The target is an Inovirus Gp2 family protein from Enterobacterales.

Target sequence: MRTYRGTHGLHNEDNLDQMIEVIENANNEFSSIMALRVDLHYPPNLEDTVCCFHNREPGAISRFINSSNEILEASERRRERNGVRVHPNTLRSMWAKEFSGSGKCHFHTCLVFNKQAYYYLGDDKSEDSLKGMITKAWYSALGMELDDYPALVHFPENCKYILDKYSPDYLYNYGMLFVRLDYLTKLDSKIYEKGERNFGCSRK

Starting minibinder: MPLPYIPGKTFSQRLRRFAARLMLRIAQLRGEKTAAEIQRELDEIQANAREIVRAYASKSASDAEIDRLADELYDALERVKNQ

In silico complex, binder last:
Amino acid sequence: MRTYRGTHGLHNEDNLDQMIEVIENANNEFSSIMALRVDLHYPPNLEDTVCCFHNREPGAISRFINSSNEILEASERRRERNGVRVHPNTLRSMWAKEFSGSGKCHFHTCLVFNKQAYYYLGDDKSEDSLKGMITKAWYSALGMELDDYPALVHFPENCKYILDKYSPDYLYNYGMLFVRLDYLTKLDSKIYEKGERNFGCSRK
Amino acid sequence: MPLPYIPGKTFSQRLRRFAARLMLRIAQLRGEKTAAEIQRELDEIQANAREIVRAYASKSASDAEIDRLADELYDALERVKNQ
């Protein structure tokens, strides 16, 4: 494992390089992309239930990514049937698992979209907004309904970054995105990596 | 000044990766150095922007492309100074 000095001490450089490749692959496919920071939480005491429940199923973060793809694709098909132009999209992601002092975990993620397909975030109460679809994907990954517990999906302040290859601001925005993403590569002093991944990203 | 080796297949990849590493360094230095010290370092990078961009350029890059990217780097650092 290669390391570098980041904003929070030593960081994983191999994970930084993987994030760089995700962003480069996205900008190779789409000239303008949107990177969206999303934080995902568990309700109190569900952690133990999820960890012990159906050991053979994919983890919550993998289910979230799969549900996000399914919900977005279903929305796209509905819009096409209704005569709305739908731009192509390839959902890309990166995530890091973090443990609190109480031992509860949560995920810091970045979702990457074709800007032409997804730009406006909307209201998280709306089924048709991007925020609403992402929120539904996380609750579905937990096996929960939206009314079961509030505020498990958080869109942090300054969560949205636009990279447009033809903008004179590209290098600035690229740099600022990676200052924002730096947190996902920090090294934890705790040993909770017993066969569980603490970082993941799209392969292509 | 000495420039880091940055792997990348294309001019654009190398320059983007340089920019990301530079912005991370600036973010780190804000916890270690004064605003005046950081300003001096940014001024030096800006003064050498064309030379820096050329160091990562492919053999086929035109002078116009190098100048445009040097101006983009200069302007990006000017925005950082005003944060």

All structures and outcomes here are computed predictions, and no binding has been measured.

## Step 1: Positions 19 and 38

With Ala19→Phe and Ile38→Val, the binder is predicted to come out ahead of the starting design. In helix 1, Ala19 meets only target Leu171, whereas the phenyl ring also reaches Gly175, whose lack of a side chain leaves room for bulk. Position 38, in helix 2, makes no lasting target contact with either residue. The ring is thus the likelier cause, although it is not tested alone. This design becomes the incumbent.

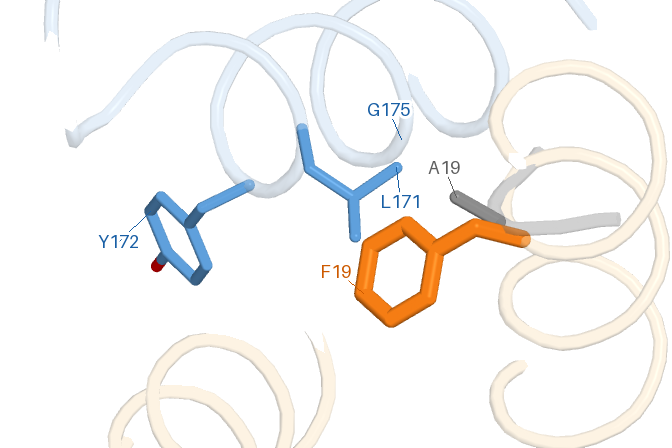
Ala19→Phe with target Leu171, Tyr172 and Gly175, showing the old side chain in gray, the new in orange and the target's residues in blue. Only one of the repeated predictions is pictured each time, with dashes for its possible hydrogen bonds; the text goes by what most predictions agree on, which may be fewer bonds.

## Step 2: Positions 72 and 79

Should Glu72→Met and Arg79→Glu be made in helix 3, recognition of the target is expected to deteriorate. Met72 loses the hydrogen bond to the backbone of target Leu171. Glu79 still lies against target Tyr172 but gives up the salt bridge to Asp169, whose negative charge it now shares. Either loss could contribute, and the incumbent stands.

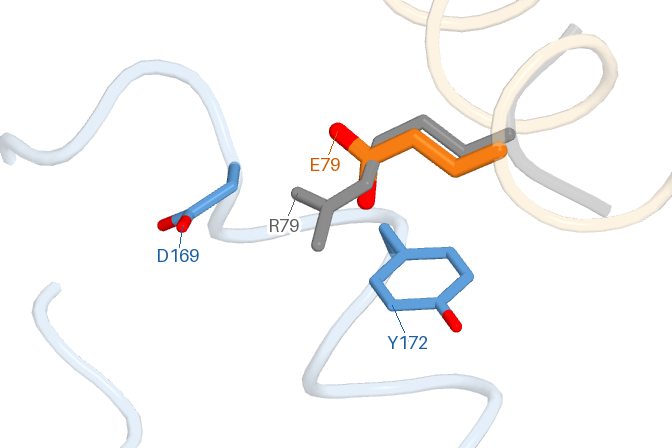
Arg79→Glu with target Asp169 and Tyr172.

## Step 3: Positions 13 and 80

For Gln13→Tyr with Val80→Leu, the prediction is a large regression from the incumbent. In helix 1, Tyr13 rests against target Ile20 and Glu24 but lacks the glutamine's hydrogen bond to Glu24, and binder Arg17 switches salt-bridge partners. In helix 3, Leu80 only grazes target Tyr172, against which valine sits well. The larger side chains may fit poorly, but their effects cannot be separated. Neither is kept.

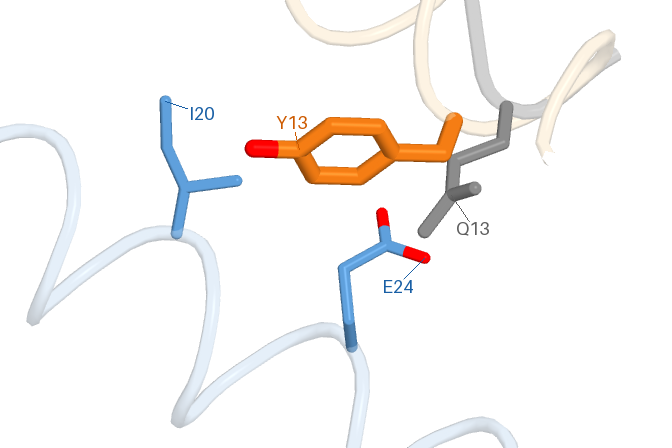
Gln13→Tyr with target Ile20 and Glu24.

## Step 4: Position 16

Carrying Arg16→Met, the binder is modelled to bind much like the incumbent, which stays in place. Both side chains extend from helix 1 across target Tyr170, Leu171 and Tyr174. This suggests that the arginine's aliphatic stem supplies the contact and that its charge is dispensable.

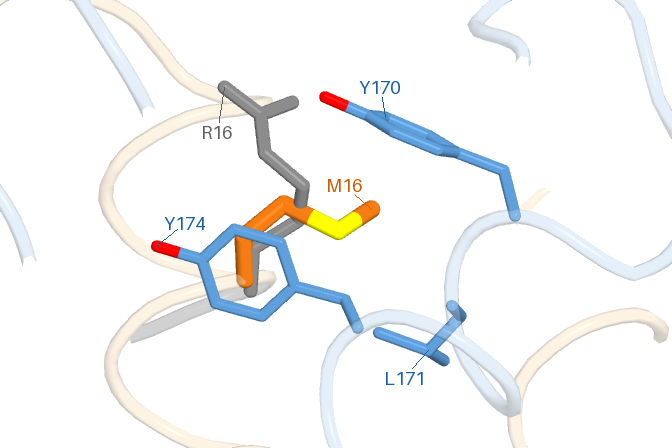
Arg16→Met with target Tyr170, Leu171 and Tyr174.

## Step 5: Position 24

If Leu24→Ile were made, predicted binding would be improved. This helix 1 residue keeps its contacts with target Leu16 and Asp182 while exchanging Tyr4 and Val179 for Phe178, and binder Ala27 takes up the contact with Val179. Since the isomers are equal in size, the gain presumably comes from shape, with the β-branched chain fitting this largely nonpolar patch better. The mutation joins the incumbent.

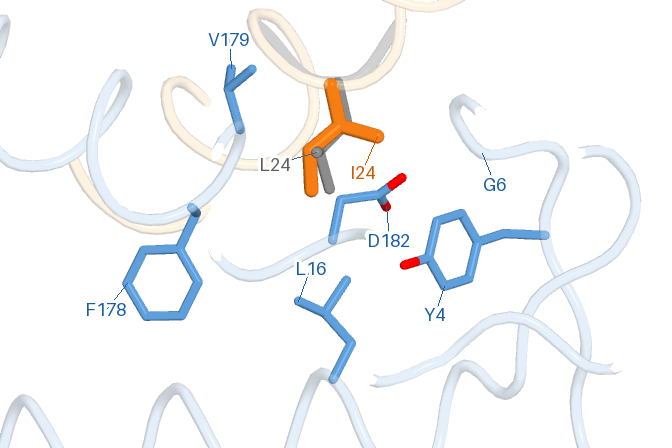
Leu24→Ile with target Tyr4, Gly6, Leu16, Phe178, Val179 and Asp182.

## Step 6: Position 44

Under Glu44→Gln, computed binding is essentially unaffected. Neither residue engages the target from this site in helix 2, so removing the charge would be expected to matter little. Binder Ala27 loses touch with target Val179 at no evident cost, and the incumbent is retained.

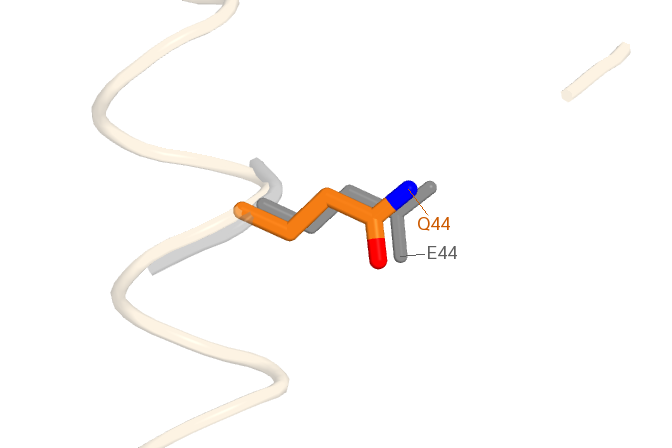
Glu44→Gln, with no target residue near enough to be drawn.

## Step 7: Position 16

If Arg16→Glu is tested, the prediction places it about level with the incumbent. The glutamate hydrogen-bonds to target Tyr170 and still lies along Tyr174, but leaves Leu171 and sits near the like-charged Glu24. Binder Gln13 loses its hydrogen bond to that residue, while binder Lys9 gains salt bridges to target Glu21 and Glu24, perhaps in compensation. Position 16 evidently tolerates either charge or none. The incumbent keeps its arginine.

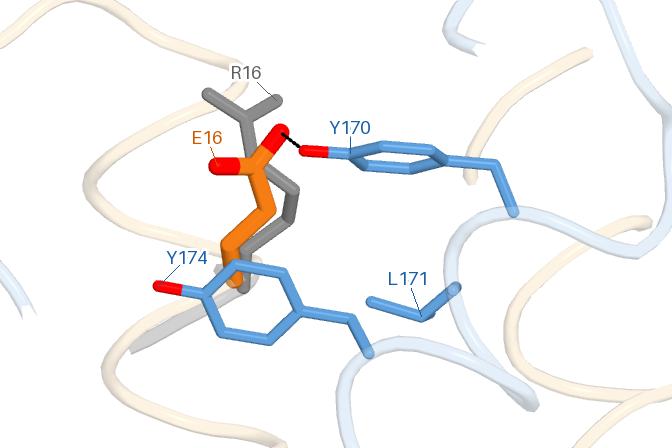
Arg16→Glu with target Tyr170, Leu171 and Tyr174.

## Step 8: Positions 24 and 79

Should Ile24→Val and Arg79→Leu be introduced, modelled recognition deteriorates. The shorter Val24 retains target Asp182 but no longer reaches Leu16 or Phe178. Leu79 preserves the contact with target Tyr172 yet cannot form a salt bridge to Asp169. The decline could reflect lost nonpolar contact, lost charge pairing or both, and the pair is discarded.

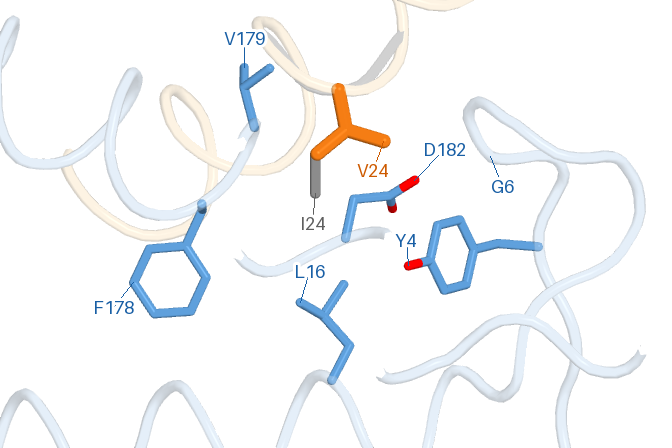
Ile24→Val with target Tyr4, Gly6, Leu16, Phe178, Val179 and Asp182.

## Step 9: Positions 20 and 83

For Ala20→Leu with Gln83→Met, the prediction is a regression from the incumbent. In helix 1, Leu20 adds target Ile20 to the alanine's contacts with Tyr174 and Phe178. At the binder's C-terminus, Met83 trades a hydrogen bond to target Tyr172 for nonpolar contact with Tyr172 and Met176. Crowding at position 20 or the missing hydrogen bond may outweigh the added contact. Neither mutation is adopted.

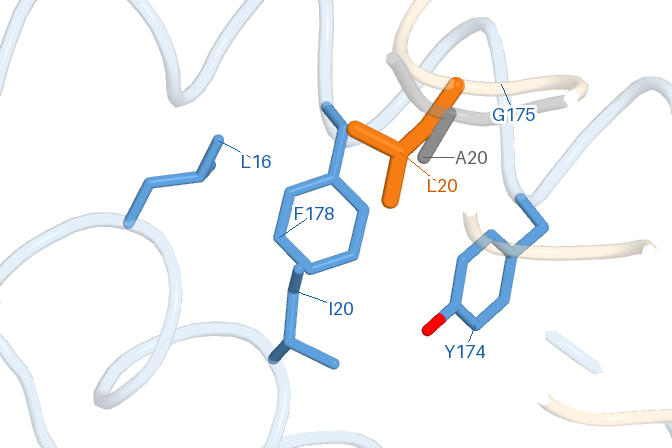
Ala20→Leu with target Leu16, Ile20, Tyr174, Gly175 and Phe178.

## Step 10: Position 34

Carrying Thr34→Ser, the binder is expected to bind about as well as the incumbent. The mutation keeps a hydroxyl and removes a methyl group from a loop residue that has no persistent contact with the target before or after. The incumbent is unchanged.

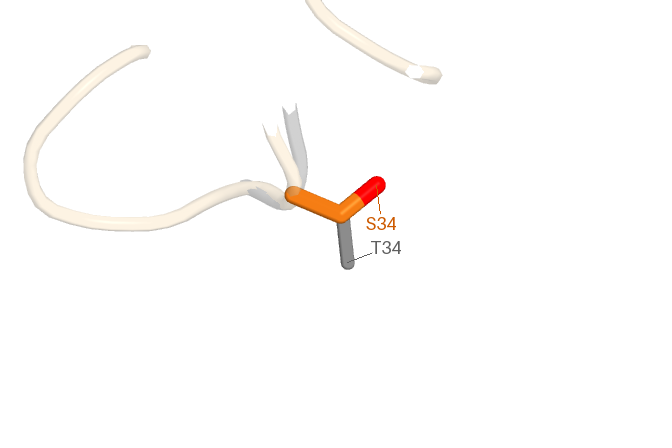
Thr34→Ser, with no target residue within drawing range.

## Step 11: Positions 21 and 28

If Arg21→Lys and Gln28→Tyr were made in helix 1, predicted binding would be largely untouched. Lysine reproduces the arginine's salt bridges to target Glu13 and Asp17, its contact with Leu16 and its proximity to the like-charged Arg2, so either cation appears to serve. Tyr28 reaches target Arg5 as well as Gly6, while binder Gln13 and Arg17 lose their polar links to target Glu24 and binder Arg16 gains one. With no net benefit, the incumbent remains.

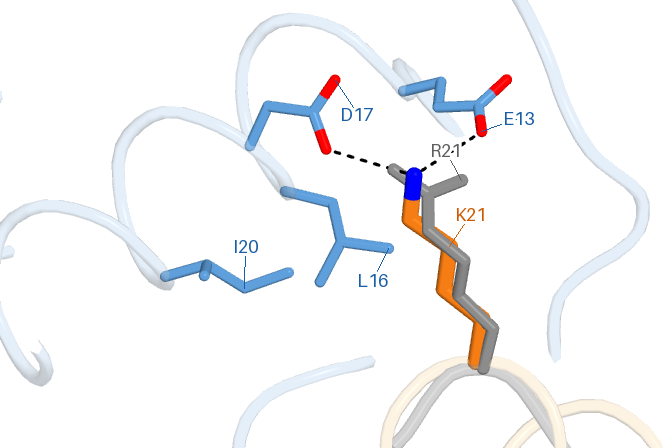
Arg21→Lys with target Glu13, Leu16, Asp17 and Ile20.

## Step 12: Positions 19 and 24

Under Phe19→Trp and Ile24→Val, computed binding is far worse. Trp19 adds a hydrogen bond to the backbone of target Leu171 and a contact with Tyr174, but binder Arg16, Ala20 and Met23 lose their respective contacts with target Leu171, Tyr174 and Met176. Val24 again falls short of target Leu16 and Phe178, although it touches Tyr4. The bulky indole may displace its neighbours, but its share of the decline is not isolated. Both mutations are dropped.

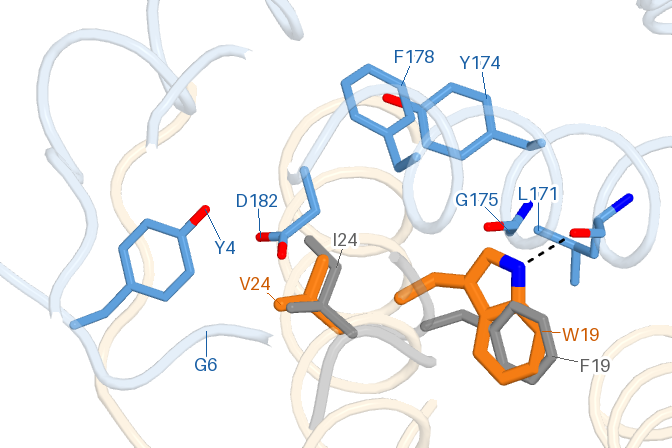
Phe19→Trp and Ile24→Val with target Tyr4, Gly6, Leu171, Tyr174, Gly175, Phe178 and Asp182.

## Step 13: Positions 19 and 23

If Phe19→Met and Met23→Leu are tested together, the predicted result is roughly level with the incumbent. Met19 holds target Leu171 but not Gly175, while Leu23, also in helix 1, covers Gly175 and Met176 as methionine does. Around target Leu171, contacts from binder Leu15 and Glu72 replace those from Arg16 and Leu73. An aromatic ring at position 19 therefore seems inessential, at least alongside Leu23. The incumbent is not replaced.

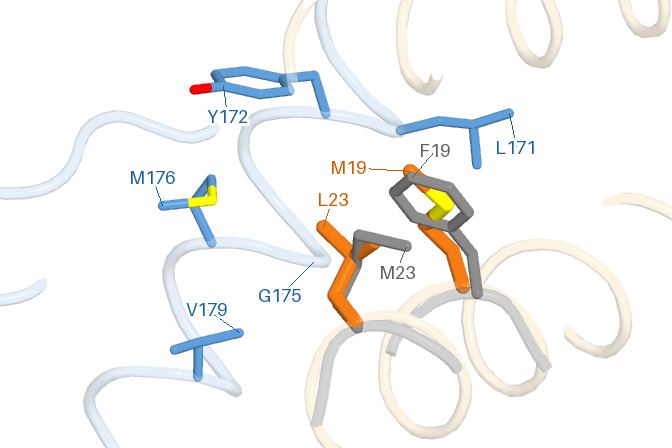
Phe19→Met and Met23→Leu with target Leu171, Tyr172, Gly175, Met176 and Val179.

## Step 14: Position 72

Should Glu72→Ala be made, recognition is predicted to continue much as before. In the present incumbent, Glu72 merely brushes target Leu171, and alanine does the same. This makes Arg79→Glu the stronger suspect in step 2, although Glu72 forms a hydrogen bond in that earlier background and methionine is not tested alone. The glutamate is retained.

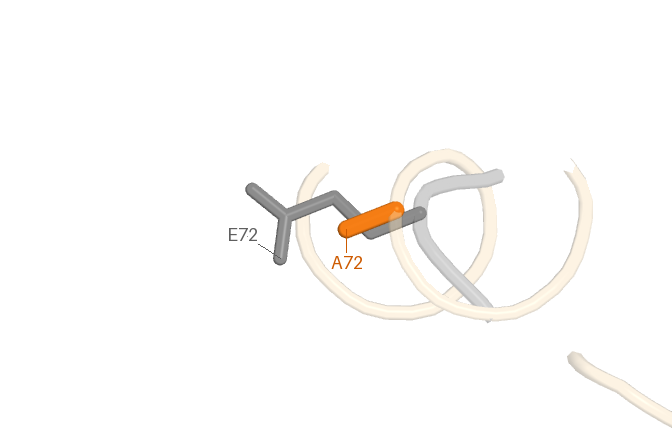
Glu72→Ala, with no target residue close enough to appear.

## Step 15: Positions 17 and 76

For Arg17→Gln with Ala76→Gly, the prediction is a regression. In helix 1, Gln17 keeps the contact with target Ile20 but forfeits the salt bridges to Glu21 and Glu24. In helix 3, Gly76 lacks the methyl group that rests on target Leu171 and Tyr172, and glycine also tends to destabilize helices. Either change could explain the result, and the incumbent stands.

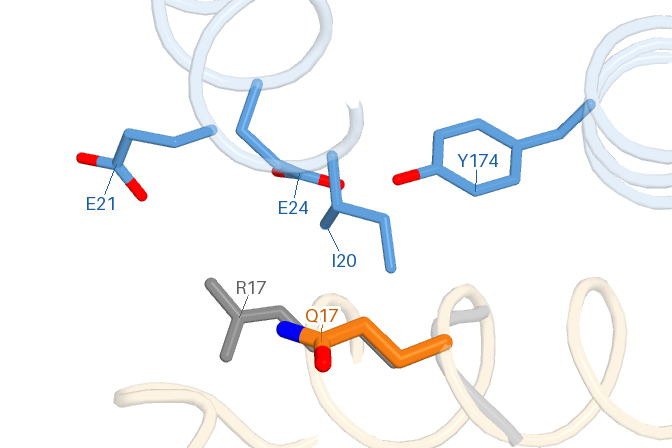
Arg17→Gln with target Ile20, Glu21, Glu24 and Tyr174.

## Step 16: Position 83

Carrying Gln83→Asp, the binder is predicted to bind like the incumbent. Aspartate preserves the hydrogen bond to target Tyr172 and also lies against that residue. This fits a preference for a hydrogen-bonding side chain here, which Met83 in step 9 does not provide. The mutation is not carried forward.

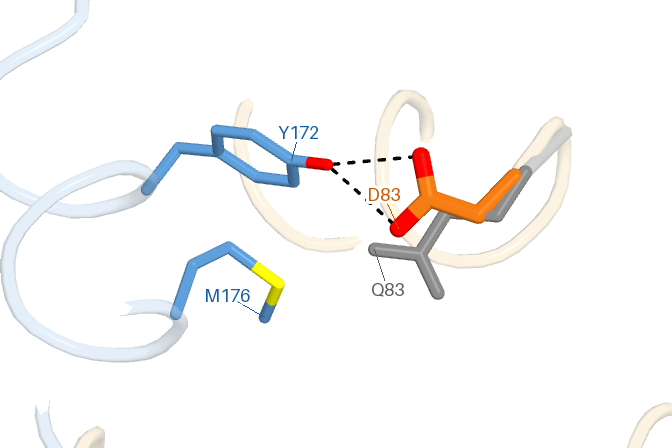
Gln83→Asp with target Tyr172 and Met176.

## What the predictions favor

The best design is the incumbent from step 5, carrying Ala19→Phe, Ile38→Val and Leu24→Ile. It is predicted to be far better than the starting design, and its interface is modelled with confidence.

Final sequence: MPLPYIPGKTFSQRLRRFFARLMIRIAQLRGEKTAAEVQRELDEIQANAREIVRAYASKSASDAEIDRLADELYDALERVKNQ

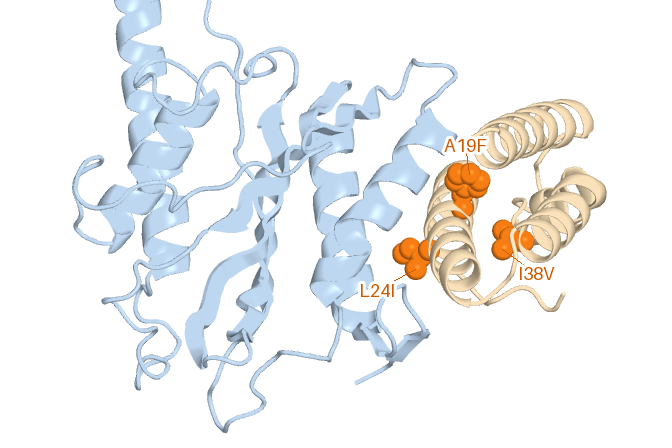
The whole final complex, with the target in pale blue, the binder in pale orange and the side chains that differ from the start as orange spheres.

The predictions favor a nonpolar face on binder helix 1, fitted to the target helix that runs from Tyr170 to Asp182. Position 19 accepts phenylalanine, or methionine alongside Leu23, and position 23 accepts methionine or leucine. Position 24 does best with isoleucine, the only gain traced to a single mutation. In helix 3, Ala76 and Val80 rest against target Tyr172, to which a polar residue at position 83 hydrogen-bonds.

Around this core, the favored designs match the target's acidic residues with cations: Arg17 for Glu21 and Glu24, arginine or lysine at 21 for Glu13 and Asp17, and Arg79 for Asp169. Binder positions 16, 34, 44 and 72 tolerate the single substitutions tried.

The predictions disfavor removing the positive charge at binder position 17 or 79, shortening to Val24 or Gly76, and introducing Tyr13, Trp19, Leu20, Leu80 or Met83. Each of these warnings rests on paired mutations and is therefore provisional. Together they suggest that this target rewards close fit and complementary charge more than added bulk.